Researcher: The target is the chemotaxis protein CheW from Alteromonadales.

Target sequence: MSESGALIKEIEDDSVWLQYLTFHLDSDILGVELKEIKEVLEVKELTILPRTPDYMRGVTNLRGQLIPVIDLKSKFGMGLTEFTIDTCVIIVEITVNDEIMSVGALVDSVRGVVEFTQSAIDPAPKMGSSIDVRFILGMGKHDNEFFSILDIPALFTIEELSAGEAMGPVSSQIN

Starting minibinder: QDAEELAEEMLEALEEGAPIDELEEFLEAIFEEAEDEEEWFIALMRLMVDAGENKERLKEVLERIAARQ

The predicted pose of the binder on its target:
């Protein structure tokens, strides 16, 4: 016997709207929950830093702060991002040694913001994704397009930022 | 955590207007004291977060070190 209270609870949960910024890495479409994003910027000139992994594309100046810029395609083993008029940096916050700092995620282009309820998000696939499933919270669908929802906190830990596994030529980190 | 202690000393020198050559020496020392890329990365992040008004001087030091390849 179904309960009307259960239906009300489900409707109440569906009343929570989640917003995602969607963007491209090559032909893949990804999304990040908008609340995790401070802002989206065009790419400016980057200062290259010595002895950093190739996915650490450099630093840029944002309102008096130097922001490190991380190449998401490179981090996922998809090669280095080519800078074009569409290239963007998505600014997020991370914790480093118990301090909050901003980090930029370099992407091929930003698509836009989509909205839907939590119930419209499918679980992360166990197989068939080109991106390491550890960084995928789930799958969204909007206008017959699917996108992978990134787990920004999991991706931007010191351990993941310092790991060279997806860097450059295949051989340098595997030997 | 010697590399982070050197980063704090570099930040003090930066605030006091130390010459670029002295700041380069600090950065080189941080490179040498860092045990791995993670420790170096943490020191860099500290410098970038705390540079404040001195960000352009810090950028100049980083560029000079980068150009020595």
């Amino acid at each position: 016997m179904s309960e009307s209270g259960a239906l009300i609870k489900e409707i109440e949960d569906d009343s929570v709207w989640l917003q995602y910024l969607t963007f491209h890495l090559d032909s893949d479409i990804l999304g990040v929950e908008l609340k995790e994003i401070k802002e989206v910027l065009e790419v400016k000139e980057l200062t290259i830093l010595p002895r950093t992994p190739d996915y650490m594309r450099g630093v840029t100046n944002l309102r008096g702060q130097l922001i490190p810029v991380i190449d998401l395609k490179s981090k996922f083993g998809m090669g280095l991002t080519e800078f074009t008029i569409d290239t963007c940096v998505i600014i997020v916050e991370i914790t480093v040694n118990d301090e909050i700092m901003s980090v930029g995620a370099l992407v091929d282009s930003v698509r836009g913001v989509v909205e839907f309820t939590q119930s419209a998000i499918d679980p992360a696939p166990k197989m068939g994704s080109s991106i390491d499933v550890r960084f995928i919270l789930g799958m969204g669908k909007h206008d017959n397009e699917f996108f992978s929802i990134l787990d920004i906190p999991a991706l931007f830990t010191i351990e993941e930022l310092s790991a060279g596994e997806a860097m450059g030529p295949v051989s340098s980190q595997i030997n | 955590q010697d590399a982070e202690e050197l980063a704090e000393e570099m930040l003090e020198a930066l605030e006091e207007g130390a010459p670029i050559d002295e700041l380069e020496e600090f950065l080189e020392a941080i490179f040498e004291e860092a045990e791995d890329e993670e420790e170096w990365f943490i020191a860099l992040m500290r410098l970038m977060v705390d540079a404040g008004e001195n960000k352009e001087r810090l950028k100049e030091v980083l560029e000079r070190i980068a150009a020595r390849q």

Modeller: All structures and binding outcomes here are computed predictions, not laboratory measurements.

Researcher: What do you predict L44->M/M45->Y/K55->H does to target engagement?

Modeller: Probably no change, so the starting design remains the running best. On the binder's third helix, Y45 keeps methionine's contacts with target P68 and M101 and adds a hydrogen bond to the S102 backbone, while M44 only grazes target L49. On the fourth helix, H55 bonds to the target's G64 backbone. However, the binder shifts and its W40 loses hold of target P50 and R51, so gains and losses may cancel.

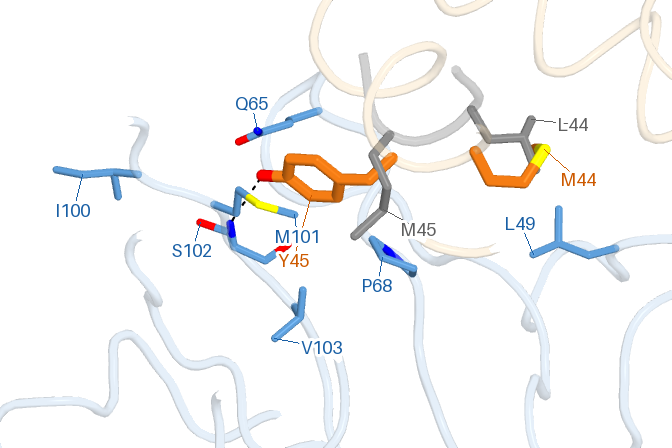
M45->Y and L44->M near target L49, P68, M101 and S102, with old side chains gray, new ones orange and target residues blue. Only one of the repeated predictions is pictured each time, with dashes for its possible hydrogen bonds; the discussion ignores those that don't recur across predictions.

Researcher: Is A66->V a stronger binder, a weaker binder, or no change?

Modeller: A weaker binder, by prediction, and it is dropped. Binder A66, late in the fourth helix, lightly touches target I48 and P50. With valine, the model finds no reliable placement for the binder. A branched side chain may be too bulky against this loop.

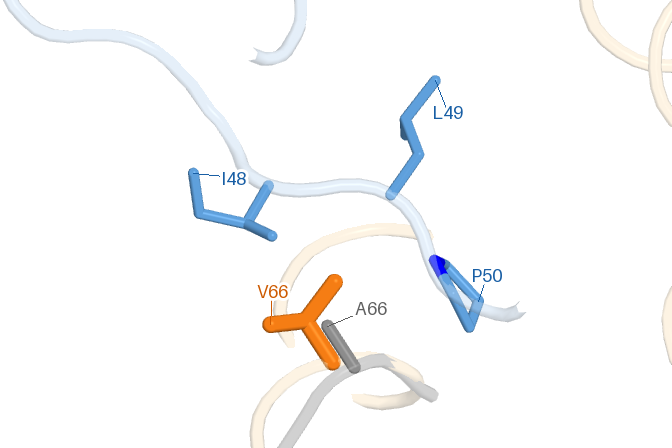
A66->V laid onto the earlier pose, beside target I48, L49 and P50.

Researcher: With E56->G, would you call the result stronger or weaker?

Modeller: Neither; predicted binding is comparable, and the running best stands. The fourth helix loses its hydrogen bond from E56 to target N61, while the third gains contacts with target T52, P53 and I70. That bond appears dispensable, or the new packing offsets it.

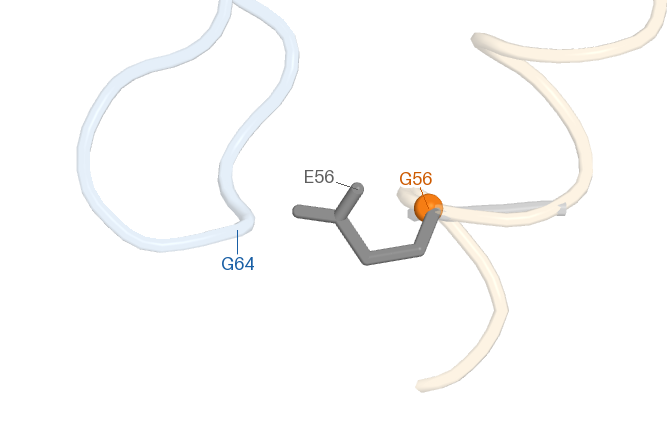
E56->G near target G64, with the old binder laid onto the new pose.

Researcher: How does A66->L change affinity?

Modeller: It probably lowers it, so alanine stays. As with valine, no trustworthy complex emerges. Both larger side chains fare worse, which suggests little room beside target I48 and P50 in this design.

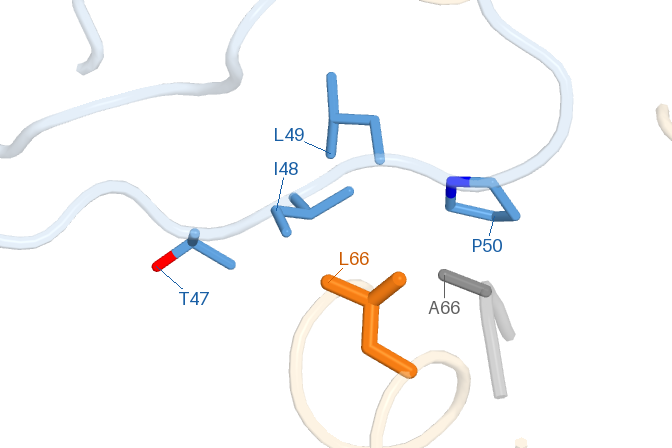
A66->L beside target T47, I48, L49 and P50.

Researcher: In the model, does F31->Y/F41->I tighten or loosen the complex?

Modeller: It tightens the modelled complex, and this mutant becomes the running best. On the second helix, Y31 still lies against target R51, though without phenylalanine's P50 contact and backbone hydrogen bond. On the third, I41 meets target P53, whereas F41 met I158 and L161. These contacts offer no obvious reason for the gain, and neither mutation can be credited alone.

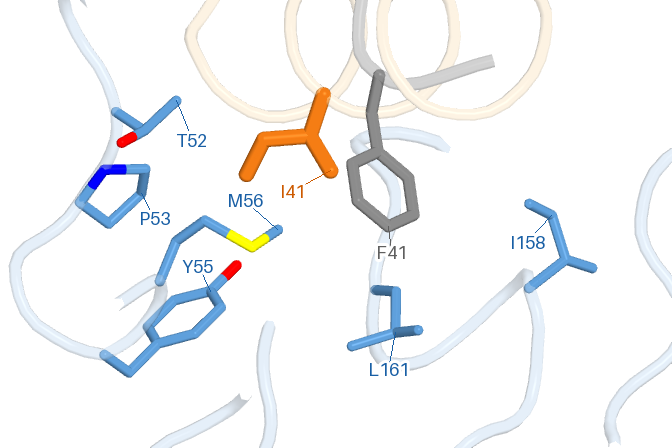
F41->I among target P53, M56, I158 and L161.

Researcher: Suppose E37->L/I42->E/K59->T is introduced. Is binding predicted to drop?

Modeller: No, it is predicted to rise, and all three carry forward. On the third helix, E37 rested on target P53, and L37 covers both T52 and P53. E42 gives up isoleucine's contact with target I158, and T59, on the fourth helix, only brushes target T47. The binder shifts, bringing its M45 onto target V59. Leucine plausibly suits the proline's nonpolar ring better than a charged side chain, but its contribution isn't isolated.

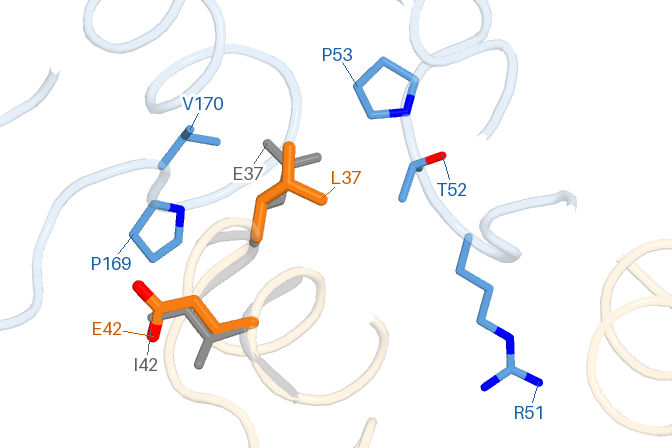
E37->L and I42->E with target R51, T52 and P53, the old binder laid onto the new pose.

Researcher: What consequence do you predict for Y31->K?

Modeller: Probably much weaker engagement, so tyrosine stays. Lysine still touches target R51 and even makes a backbone hydrogen bond to it, but the pose moves. A likely explanation is that an aromatic ring, whether phenylalanine or tyrosine, sits comfortably against arginine, while lysine brings a repelling positive charge.

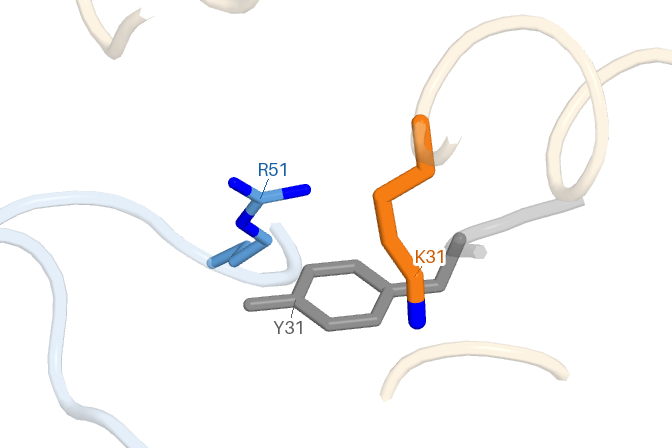
Y31->K beside target R51.

Researcher: Where does L37->E/M48->A fall: stronger, weaker or unchanged?

Modeller: Among the predicted weaker binders, so it is set aside. Restored E37 keeps target P53 but loses T52. Further along the third helix, M48 lay against target T47 and V59, whereas alanine meets L66 in a shifted pose. Both mutations remove nonpolar bulk, and either could account for the decline.

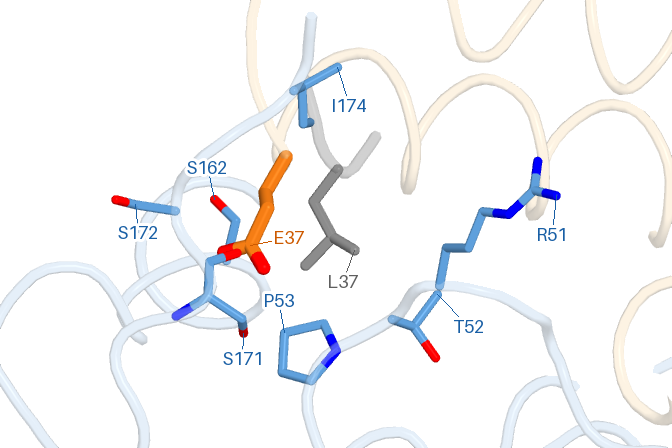
L37->E near target R51, T52, P53 and S162.

Researcher: Would you call L37->M/L44->W stronger or weaker?

Modeller: Much weaker in the prediction, and neither is kept. M37 retains target P53 but trades T52 for E165 and M167. W44 touches target L49, as leucine did. The binder moves, separating its M45 from target V59 and its M48 from target T47. Tryptophan's bulk might displace the helix, though methionine could also be responsible.

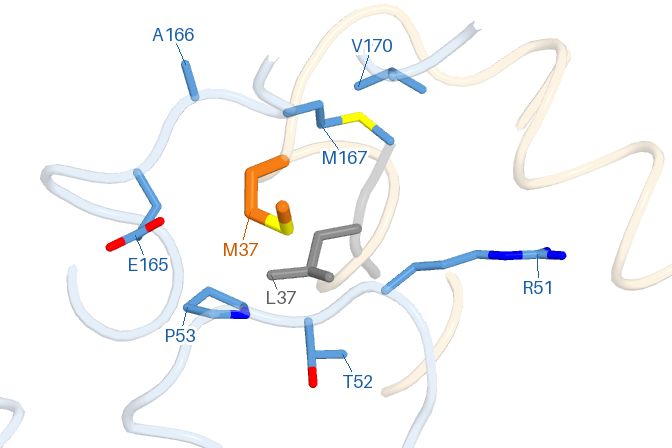
L37->M near target T52, P53, E165 and M167.

Researcher: What does E28->F/E38->Q/W40->R do to affinity?

Modeller: It probably lowers it sharply, leaving the running best in place. In that design, E28 on the second helix forms a salt bridge with target R51, W40 rests on target P50 and R51 and bonds to the P50 backbone, and E38 skims target N97. The mutant has no dependable pose. Removing R51's acidic partner while placing another arginine nearby looks unfavorable, although the individual effects can't be separated.

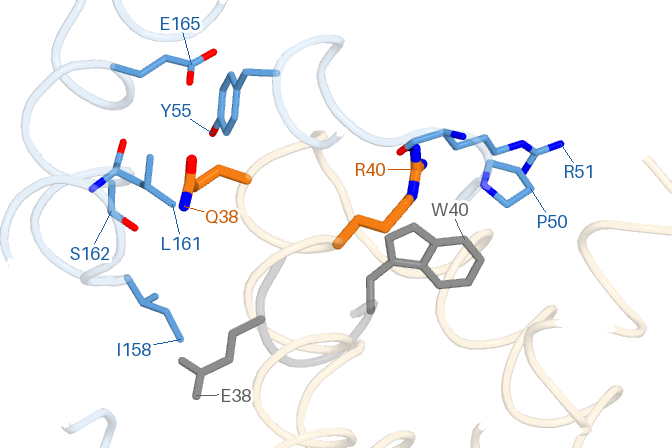
W40->R and E38->Q with target P50, R51, I158 and S162.

Researcher: Does E38->A make the modelled complex tighter or looser?

Modeller: Tighter, according to the model, making this the running best. Alanine itself only grazes target I158 and S162, in place of glutamate's faint contact with N97. But the binder resettles: its I41 gains target M56 and L161, and its L37 exchanges target T52 for S162, while some other packing is lost. Removing a long, charged side chain may let the third helix approach the target's helix around L161.

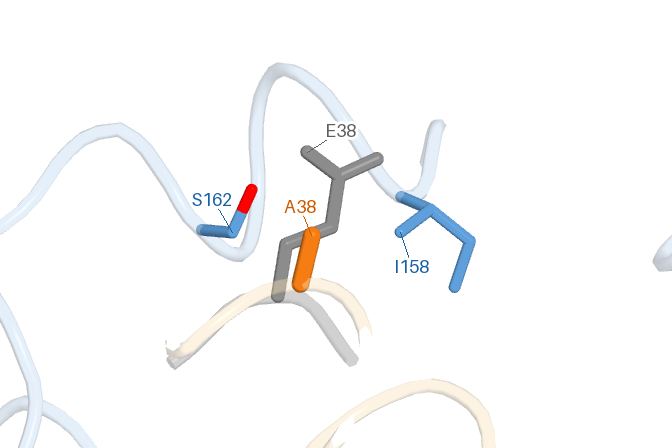
E38->A near target I158 and S162, with the old binder laid onto the new pose.

Researcher: Assume L62->F is added. Does predicted binding fall?

Modeller: No, predicted binding rises, and F62 joins the running best. This fourth-helix position contacts target L49 and P50 both before and after, and binder T59 now also meets target L66. The broader ring probably covers the same nonpolar patch more fully.

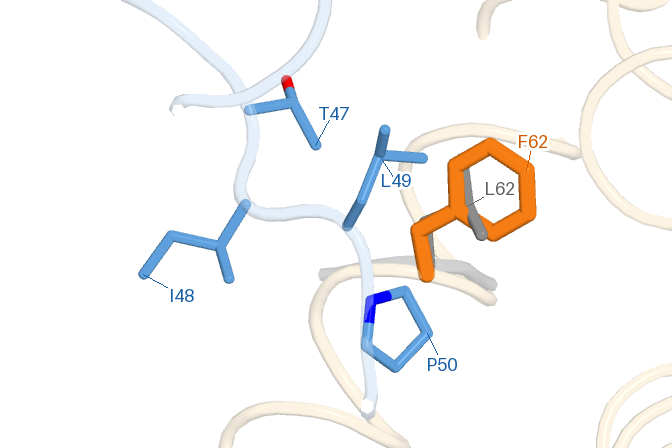
L62->F beside target T47, I48, L49 and P50.

Researcher: What is your prediction for A34->L/L37->R/L58->I?

Modeller: Probably far weaker engagement, so the mutant is discarded. Binder position 34, in a loop, makes no lasting contact either way, and I58 loses leucine's light touch on target L66. R37 leaves target P53 and S162 and barely reaches R51 and T52, while binder W40 loses its packing against target P50. Another positive charge near R51 is a plausible cause, but the other mutations may contribute.

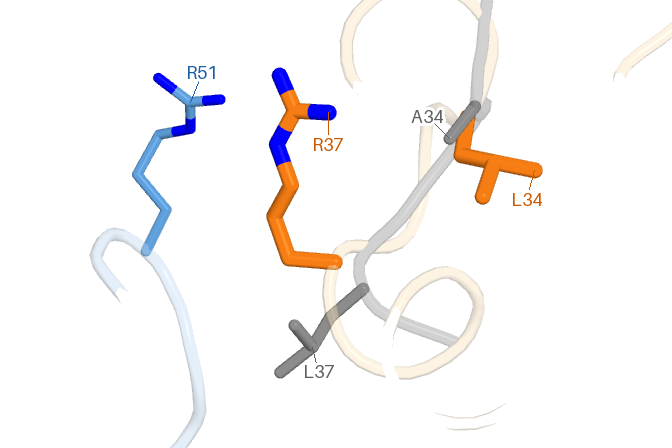
L37->R and A34->L near target R51, with the old binder laid onto the new pose.

Researcher: Which bin does M45->F belong in: stronger, weaker or no change?

Modeller: No predicted change, so methionine stays. M45 touches target M101 and L161, and phenylalanine extends that to M56, P68 and I158. This hydrophobic patch seems to accept a ring, as it did in the tyrosine mutant, but the wider contact brings no clear benefit.

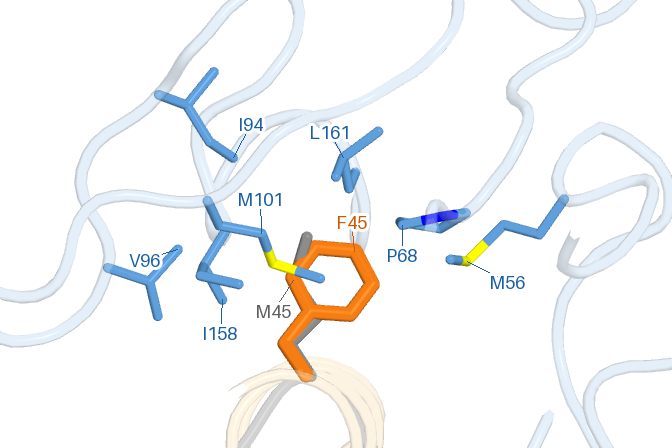
M45->F among target M56, P68, M101, I158 and L161.

Researcher: If W40->Y/A66->V were made, would the result be stronger or weaker?

Modeller: Weaker, as predicted by the model, so both are left out. Y40 keeps tryptophan's packing on target P50 and R51 and adds T52, but bonds only to the P50 backbone, where W40 also bonded to that of R51. V66 touches target I48 and P50, as alanine did. The pose shifts, and binder I41 leaves target L161 and S162. Valine alone was unfavorable in the starting design, so tyrosine may not be to blame.

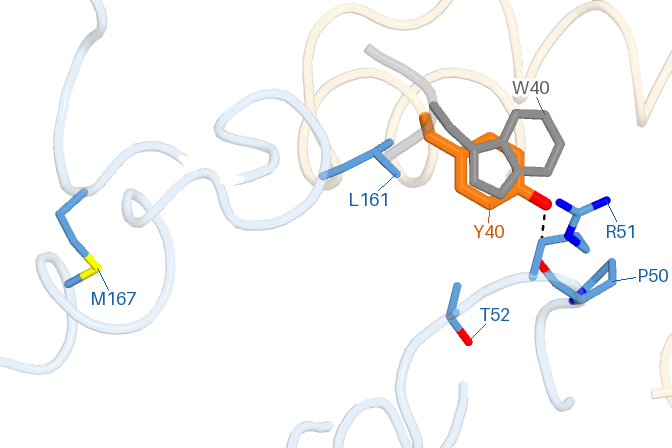
W40->Y beside target P50, R51 and T52.

Researcher: Which design is best overall?

Modeller: The one carrying F31->Y/E37->L/E38->A/F41->I/I42->E/K59->T/L62->F. It is predicted to bind far better than the start, with a confidently modelled interface.

Final sequence: QDAEELAEEMLEALEEGAPIDELEEFLEAIYEEAEDLAEWIEALMRLMVDAGENKERLTEVFERIAARQ

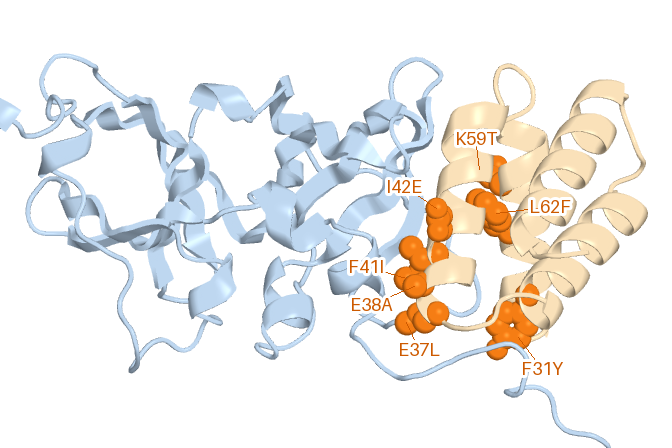
The whole final complex, with the target pale blue, the binder pale orange and side chains that differ from the start as orange spheres.

Researcher: What does this target want from a binder?

Modeller: The predictions favor close, mostly nonpolar cover of the target's loop from T47 to P53. Around its R51, that means an aromatic residue at binder position 31, acidic E28 for the salt bridge, and W40 for packing and backbone hydrogen bonds, though the last two were changed only in combinations. Binder L37 rests on target P53, and phenylalanine beats leucine at binder position 62 against target L49 and P50.

The third helix also supplies hydrophobic I41, M45, M48 and V49 to the target surface formed by M56, V59, L66, P68, M101 and L161, while the fourth adds K55 and T59 against target L66. Alanine is favored at binder positions 38 and 66.

The predictions argue against positive charge near target R51, most clearly at binder position 31, and against enlarging binder A66. Extra contacts alone are no guarantee, since a ring at binder position 45 touches more of the target without improving predicted binding.